User: How can a binder cover a helical surface where greasy side chains and bare glycines lie among charged residues, beside a loop bearing a tryptophan? That is the problem on this MazG-like nucleotide pyrophosphohydrolase from Tectiviridae.

Target: MRFWAVWDALREHQGDDPAPRLMKIGEEFGEVVQAFIGFKGWNKRKGFNKSAQDVADELCDVIITAHVALHDWVDDPDAYFANHLAKIQKRVKEKGS

Starting 90-residue minibinder: HPLAGLPPAEVARRLLLARLIRDAQRANRALLIAFRRLVVAADRAPDNDDPPLQRAVDEFLERHSDVKRANRALARVGGPDMTILASDDD

Folding the sequences together gives this model.
Amino acid sequence: MRFWAVWDALREHQGDDPAPRLMKIGEEFGEVVQAFIGFKGWNKRKGFNKSAQDVADELCDVIITAHVALHDWVDDPDAYFANHLAKIQKRVKEKGS
Amino acid sequence: HPLAGLPPAEVARRLLLARLIRDAQRANRALLIAFRRLVVAADRAPDNDDPPLQRAVDEFLERHSDVKRANRALARVGGPDMTILASDDD
């Protein structure tokens, strides 16, 4: 993630808005849908040109992109995500009780 | 005034960046609208050759191209290349 470290340093110096990193998530969502279109064969010109693995790869890119964007909001994205996941798991247990 | 005292070139850059962010926001909104319409068209289609489905596919792809173009413009102004995760060949 050396690229994002350089971007973050420039942002701090210039007071940049985190919006561009959020907009990147939208772009990666579009890649997921393109893979899904090819998986379903919805584009008759290209047919069934994508596999389940192609869809999964693009979903991973969404996750990575969102995790990179999370650096704008918290000091330790990995710890923050783990804590948030634990809250969700607790919420599910309590609702199931 | 947030731009006061900055060199003219930096003022111009910040104003351009603000406009490009707004353009990207608008493009992302249009992408989500196109996706919703695609899902509806796919649900209504009797088969994958259905002309309304093919039009919805084309619309989605065009809106995604708009998003990619807007993000490329942001990367050129906003600093280091933000396309590091992009896969143009998929």

Reply: It has to bury nonpolar surface while giving polar groups partners or water. The starting binder lays two helices along the target, from A19 past F29 and V33 to the W42 loop. All structures and outcomes here come from computation, not experiment. Each step changes the best binder so far, the parent sequence.

User: What does F35Y/I84R do? Binder F35 rests on target F29 and V33, while I84 has no lasting contact.

Reply: It gives a better predicted binder and becomes the parent sequence. Y35 keeps both partners, R84 finds none, and binder V57 gains target I37. These contacts don't reveal which change helps.

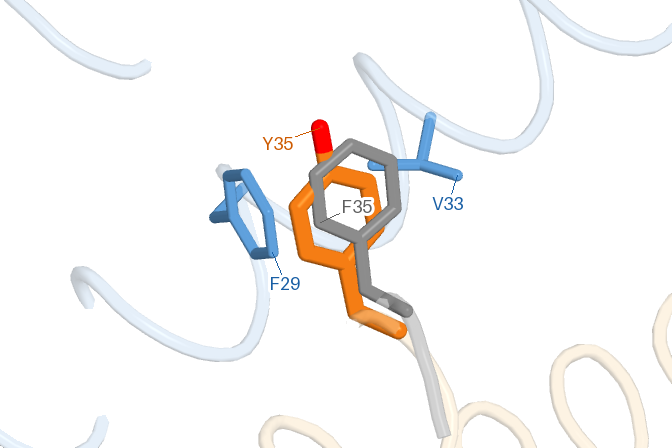
F35Y beside target F29 and V33, with the old side chain gray, the new one orange and target residues blue. In every panel, a dashed line is a polar contact in that particular model; only those that persist from model to model count as bonds in the text.

User: And N48A/D58H/P80T? Binder N48 hydrogen-bonds to the backbone of target K40 and G41 and lies against W42. P80 touches target H13, and D58 has no steady partner.

Reply: This is predicted to be harmless, but isn't kept. A48 trades those bonds for contact with target K44, T80 stays on H13, and H58 is free. A new salt bridge from binder D49 to K44 may compensate.

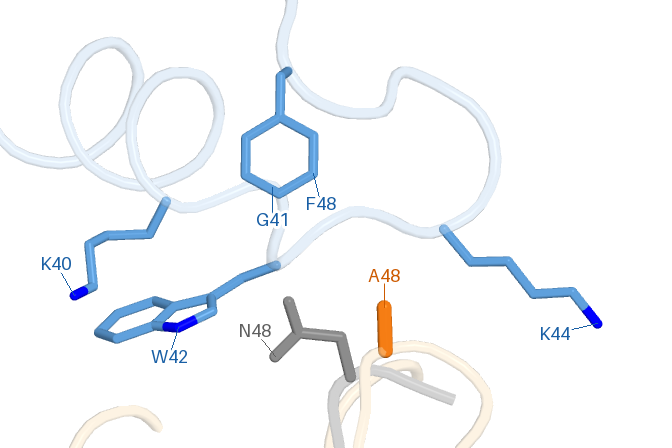
N48A with target K40, G41, W42, K44 and F48.

User: What about N28Q/N48P/H64F? Binder N28 touches target M23, N48 holds the loop, and H64 hydrogen-bonds to target Q34 and the E27 backbone.

Reply: The result is a poorer predicted binder. Q28 gains a bond to the target M23 backbone, but P48 only grazes the loop and F64 packs without hydrogen bonds. Losing polar anchors in two places may outweigh the gain.

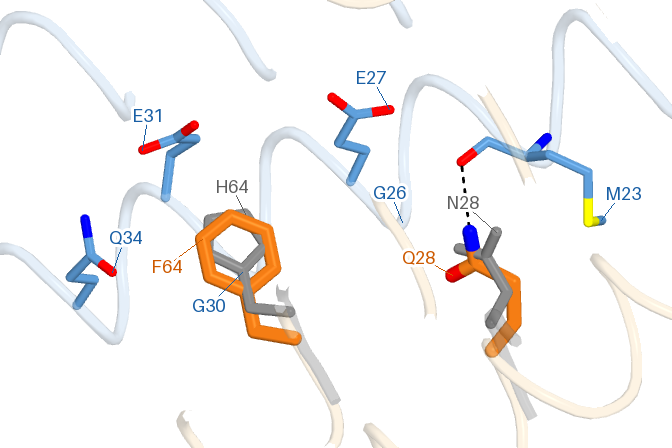
H64F and N28Q with target M23, G26, E27, G30, E31 and Q34.

User: How does Q54V/F60L/D81N fare? Binder Q54 bonds to the backbone of target W42 and K44, F60 covers target G30 and V33, and D81 is unengaged.

Reply: It is predicted to be very harmful. V54 still touches target K44 but cannot make those bonds, L60 leaves G30 for I37 while keeping V33, and N81 stays free. A looser hold on both loop and helix is a plausible cause.

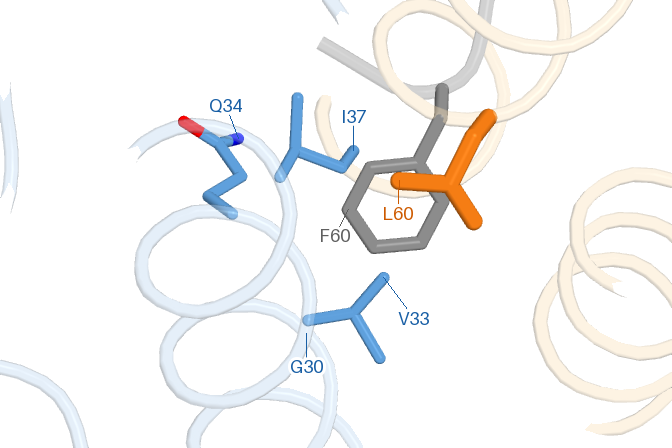
F60L with target G30, V33, Q34 and I37.

User: Consider N48A/R72F/L85H. Binder N48 holds the loop, R72 pairs with target E27 near the like-charged K24, and L85 brushes target I64 and T65.

Reply: Predicted binding is about level, so the parent sequence stays. A48 and F72 give up their polar contacts, while H85 hydrogen-bonds to target E28. That bond and the relieved repulsion may offset the losses.

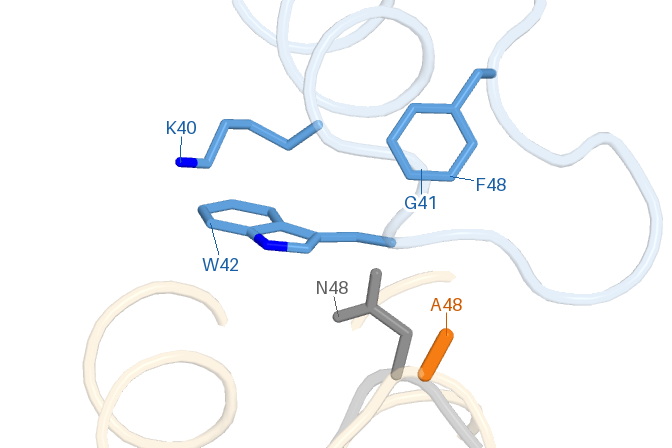
N48A with target K40, G41, W42 and F48.

User: What of F60W/L61M/K68I? Binder F60 sits on target G30 and V33, L61 on Q34, and K68 on E27.

Reply: That makes a much poorer predicted binder. W60 spreads onto target Q34 and I37, M61 moves to N43, and I68 stays on E27. Binder N28, L32 and V57 lose contacts, so the larger ring may wedge the surfaces apart, though its effect isn't isolated.

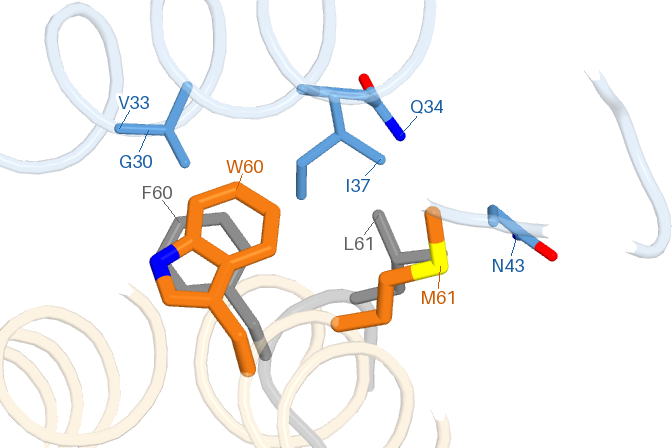
F60W and L61M with target G30, V33, Q34, I37 and N43.

User: And A42W/V67R? Binder A42 lies against target W42, and V67 against target E27.

Reply: The pair is predicted to be very harmful. No reliable bound arrangement emerges, so there are no contacts to read. Either larger side chain might overfill its space.

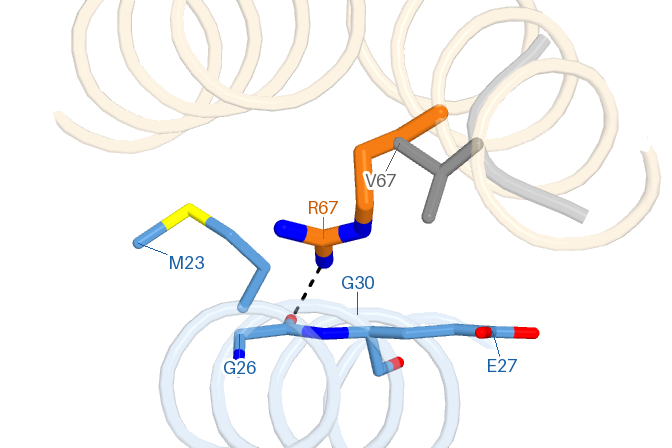
V67R with target M23, G26, E27 and G30.

User: What happens with I21V/L53H/F60W? Binder I21 meets target P20, L53 meets W42, and F60 meets G30 and V33.

Reply: This is a far poorer predicted binder, again without a trustworthy placement. Suspicion falls on the recurring F60W, but a polar histidine against target W42 could also be costly.

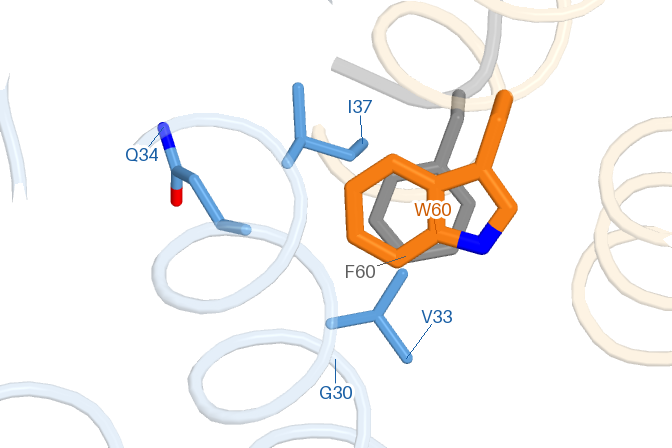
F60W with target G30, V33, Q34 and I37.

User: How about N28Q/L32R? Binder N28 touches target M23, and L32 touches target F29.

Reply: The step is predicted to be helpful, and both changes join the parent sequence. Q28 hydrogen-bonds to the M23 backbone, and as R32 leaves F29, binder L31 takes over. Glutamine's longer reach may help, though the same bond appeared in the poorer design carrying N48P/H64F.

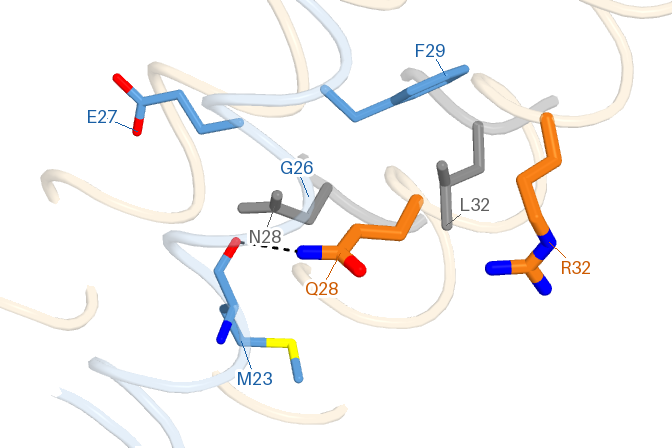
N28Q and L32R with target M23, G26, E27 and F29.

User: What does N48D/D58E/A75V do? Binder N48 bonds to the loop backbone, D58 now pairs with target R45, and A75 skims target H13 and Q14.

Reply: It is predicted to be harmful. D48 bonds to target W42 instead of the K40 and G41 backbone, E58 loses the salt bridge, and V75 hardly reaches target P20. Binder Q54 also loses its bond to K44, suggesting a weakened grip on the target loop.

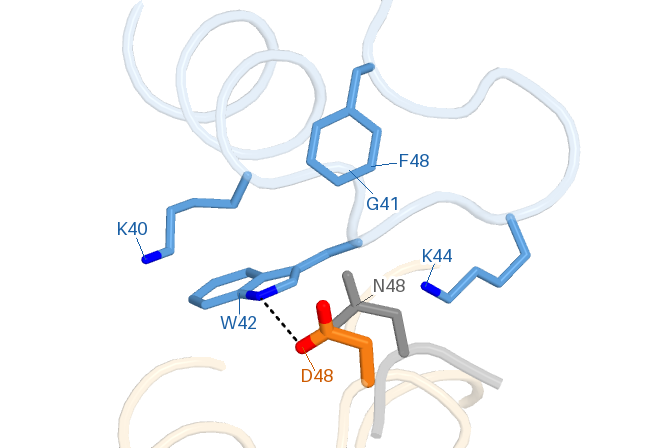
N48D with target K40, G41, W42, K44 and F48.

User: And L31F/N48V? Binder L31 rests on target F29, and N48 bonds to target K40 and G41.

Reply: A poorer predicted binder results. F31 adds contact with target G30, while V48 touches only target W42. Alanine lost the same loop bonds without a net cost, so valine's branching or the new ring may be the trouble.

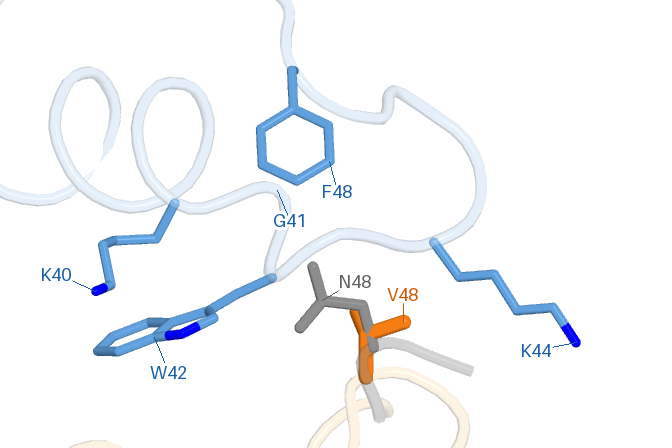
N48V with target K40, G41, W42, K44 and F48.

User: What about L31E/Y35F? Both binder residues touch target F29, and Y35 also touches V33.

Reply: These changes are predicted to be harmless, and the parent sequence stands. E31 merely grazes target G26 and G30, while F35 keeps both partners. Neither the leucine contact nor the tyrosine hydroxyl appears essential.

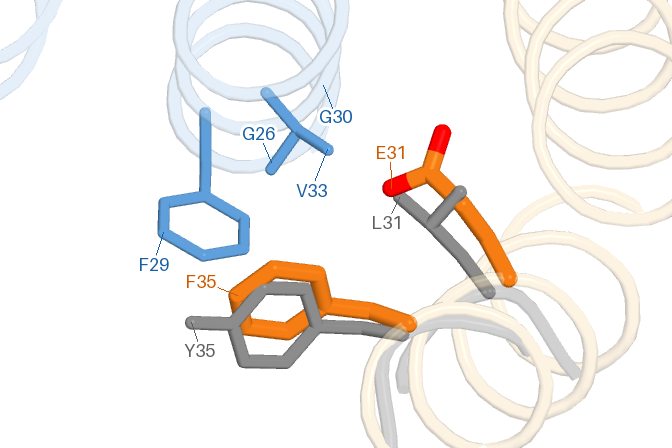
Y35F and L31E with target G26, F29, G30 and V33.

User: Consider L17I/L31Y/D81L. Binder L17 brushes target D17, L31 rests on F29, and D81 brushes Q14.

Reply: Together they are predicted to be harmful. I17 and L81 have no stable partners, and Y31 leaves F29 to bond with the backbone of target G26 and G30. A ring may fit awkwardly there despite the added hydrogen bonds.

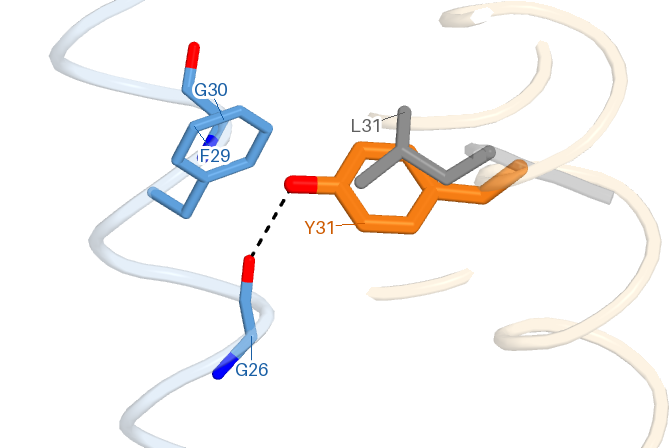
L31Y with target G26, F29 and G30.

User: How does L17M/L38Q/L53V fare? Binder L17 skims target D17, L38 covers target I37 and W42, and L53 also meets that tryptophan.

Reply: It is a much poorer predicted binder. M17 is free, Q38 loses I37, and both Q38 and V53 still touch target W42. A polar side chain and a shorter one probably bury this greasy patch less well.

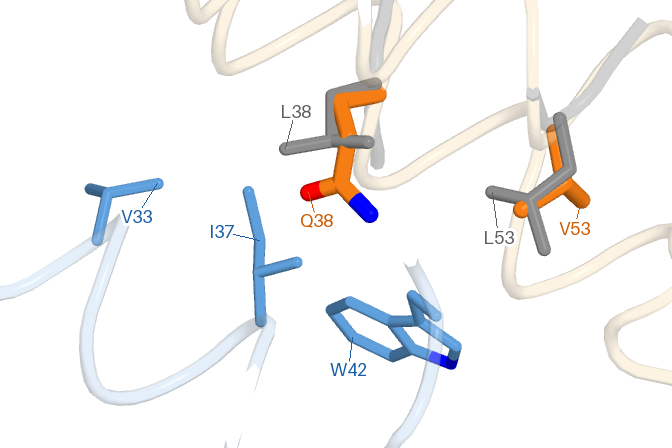
L38Q and L53V with target V33, I37 and W42.

User: And L31Y/L53I, where the binder leucines touch target F29 and W42 respectively?

Reply: This step is predicted to be very harmful. Y31 again moves to target G26 and G30, while I53 stays on W42. The drop exceeds that of the earlier L31Y step, hinting that leucine's shape matters at 53, although the accompanying changes differ.

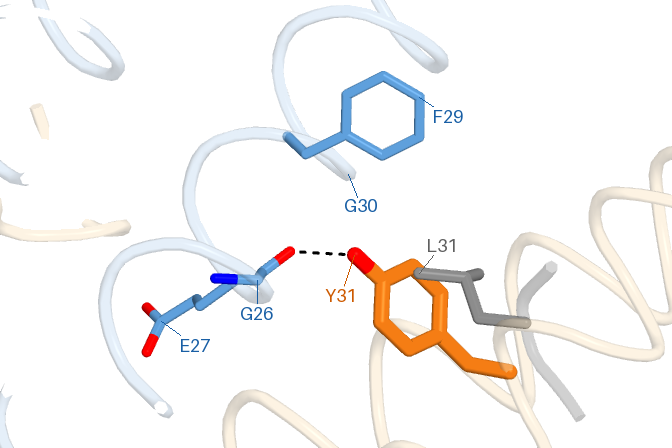
L31Y with target G26, E27, F29 and G30.

User: What does L74A/M82Y/T83D do? Binder L74 lies on target P20 and M23, while M82 and T83 have no lasting contacts.

Reply: It yields a better predicted binder and is kept. The binder shifts, with A74 scarcely reaching M23 and Y82 covering P20 and hydrogen-bonding to target D17. D83 stays free, and binder Q28 now bonds to the target G26 backbone. Trimming the leucine may make room for the tyrosine, but neither change is tested alone.

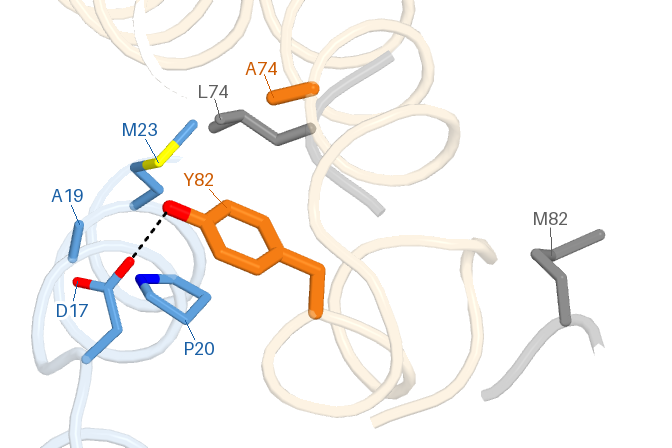
M82Y and L74A with target D17, A19, P20 and M23, the old binder overlaid on the new pose.

User: Which design comes out best overall?

Reply: The one carrying N28Q/L32R/F35Y/L74A/M82Y/T83D/I84R. It is a far better predicted binder than the start, with a confidently modelled interface.

Final sequence: HPLAGLPPAEVARRLLLARLIRDAQRAQRALRIAYRRLVVAADRAPDNDDPPLQRAVDEFLERHSDVKRANRAAARVGGPDYDRLASDDD

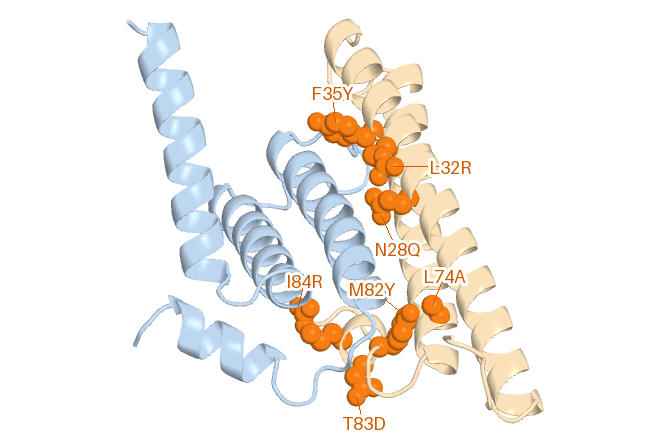
The whole final complex, target pale blue and binder pale orange, with side chains that differ from the start as orange spheres.

User: What does this target want from a binder?

Reply: Since the changes came in groups, lessons about single positions are inferences. The predictions favor snug nonpolar cover for target W42 from binder L38, A42, L53 and V57. Over target F29, V33 and I37, they favor tyrosine or phenylalanine at binder position 35 and phenylalanine at 60.

Around that core, they favor hydrogen bonds from binder Q28 and Q54 to the target backbone, H64 beside target E31, and a small residue at 74 with Y82 reaching target D17 and P20. Binder D58 and K68 supply opposite charges for target R45 and E31. Asparagine suits binder position 48, though alanine appears tolerated.

The predictions disfavor designs with aromatic rings at binder position 31, leucine or tryptophan at 60, or proline, aspartate or valine at 48. They also argue against replacing L38 or L53, and against adding bulk at 42 and 67 together.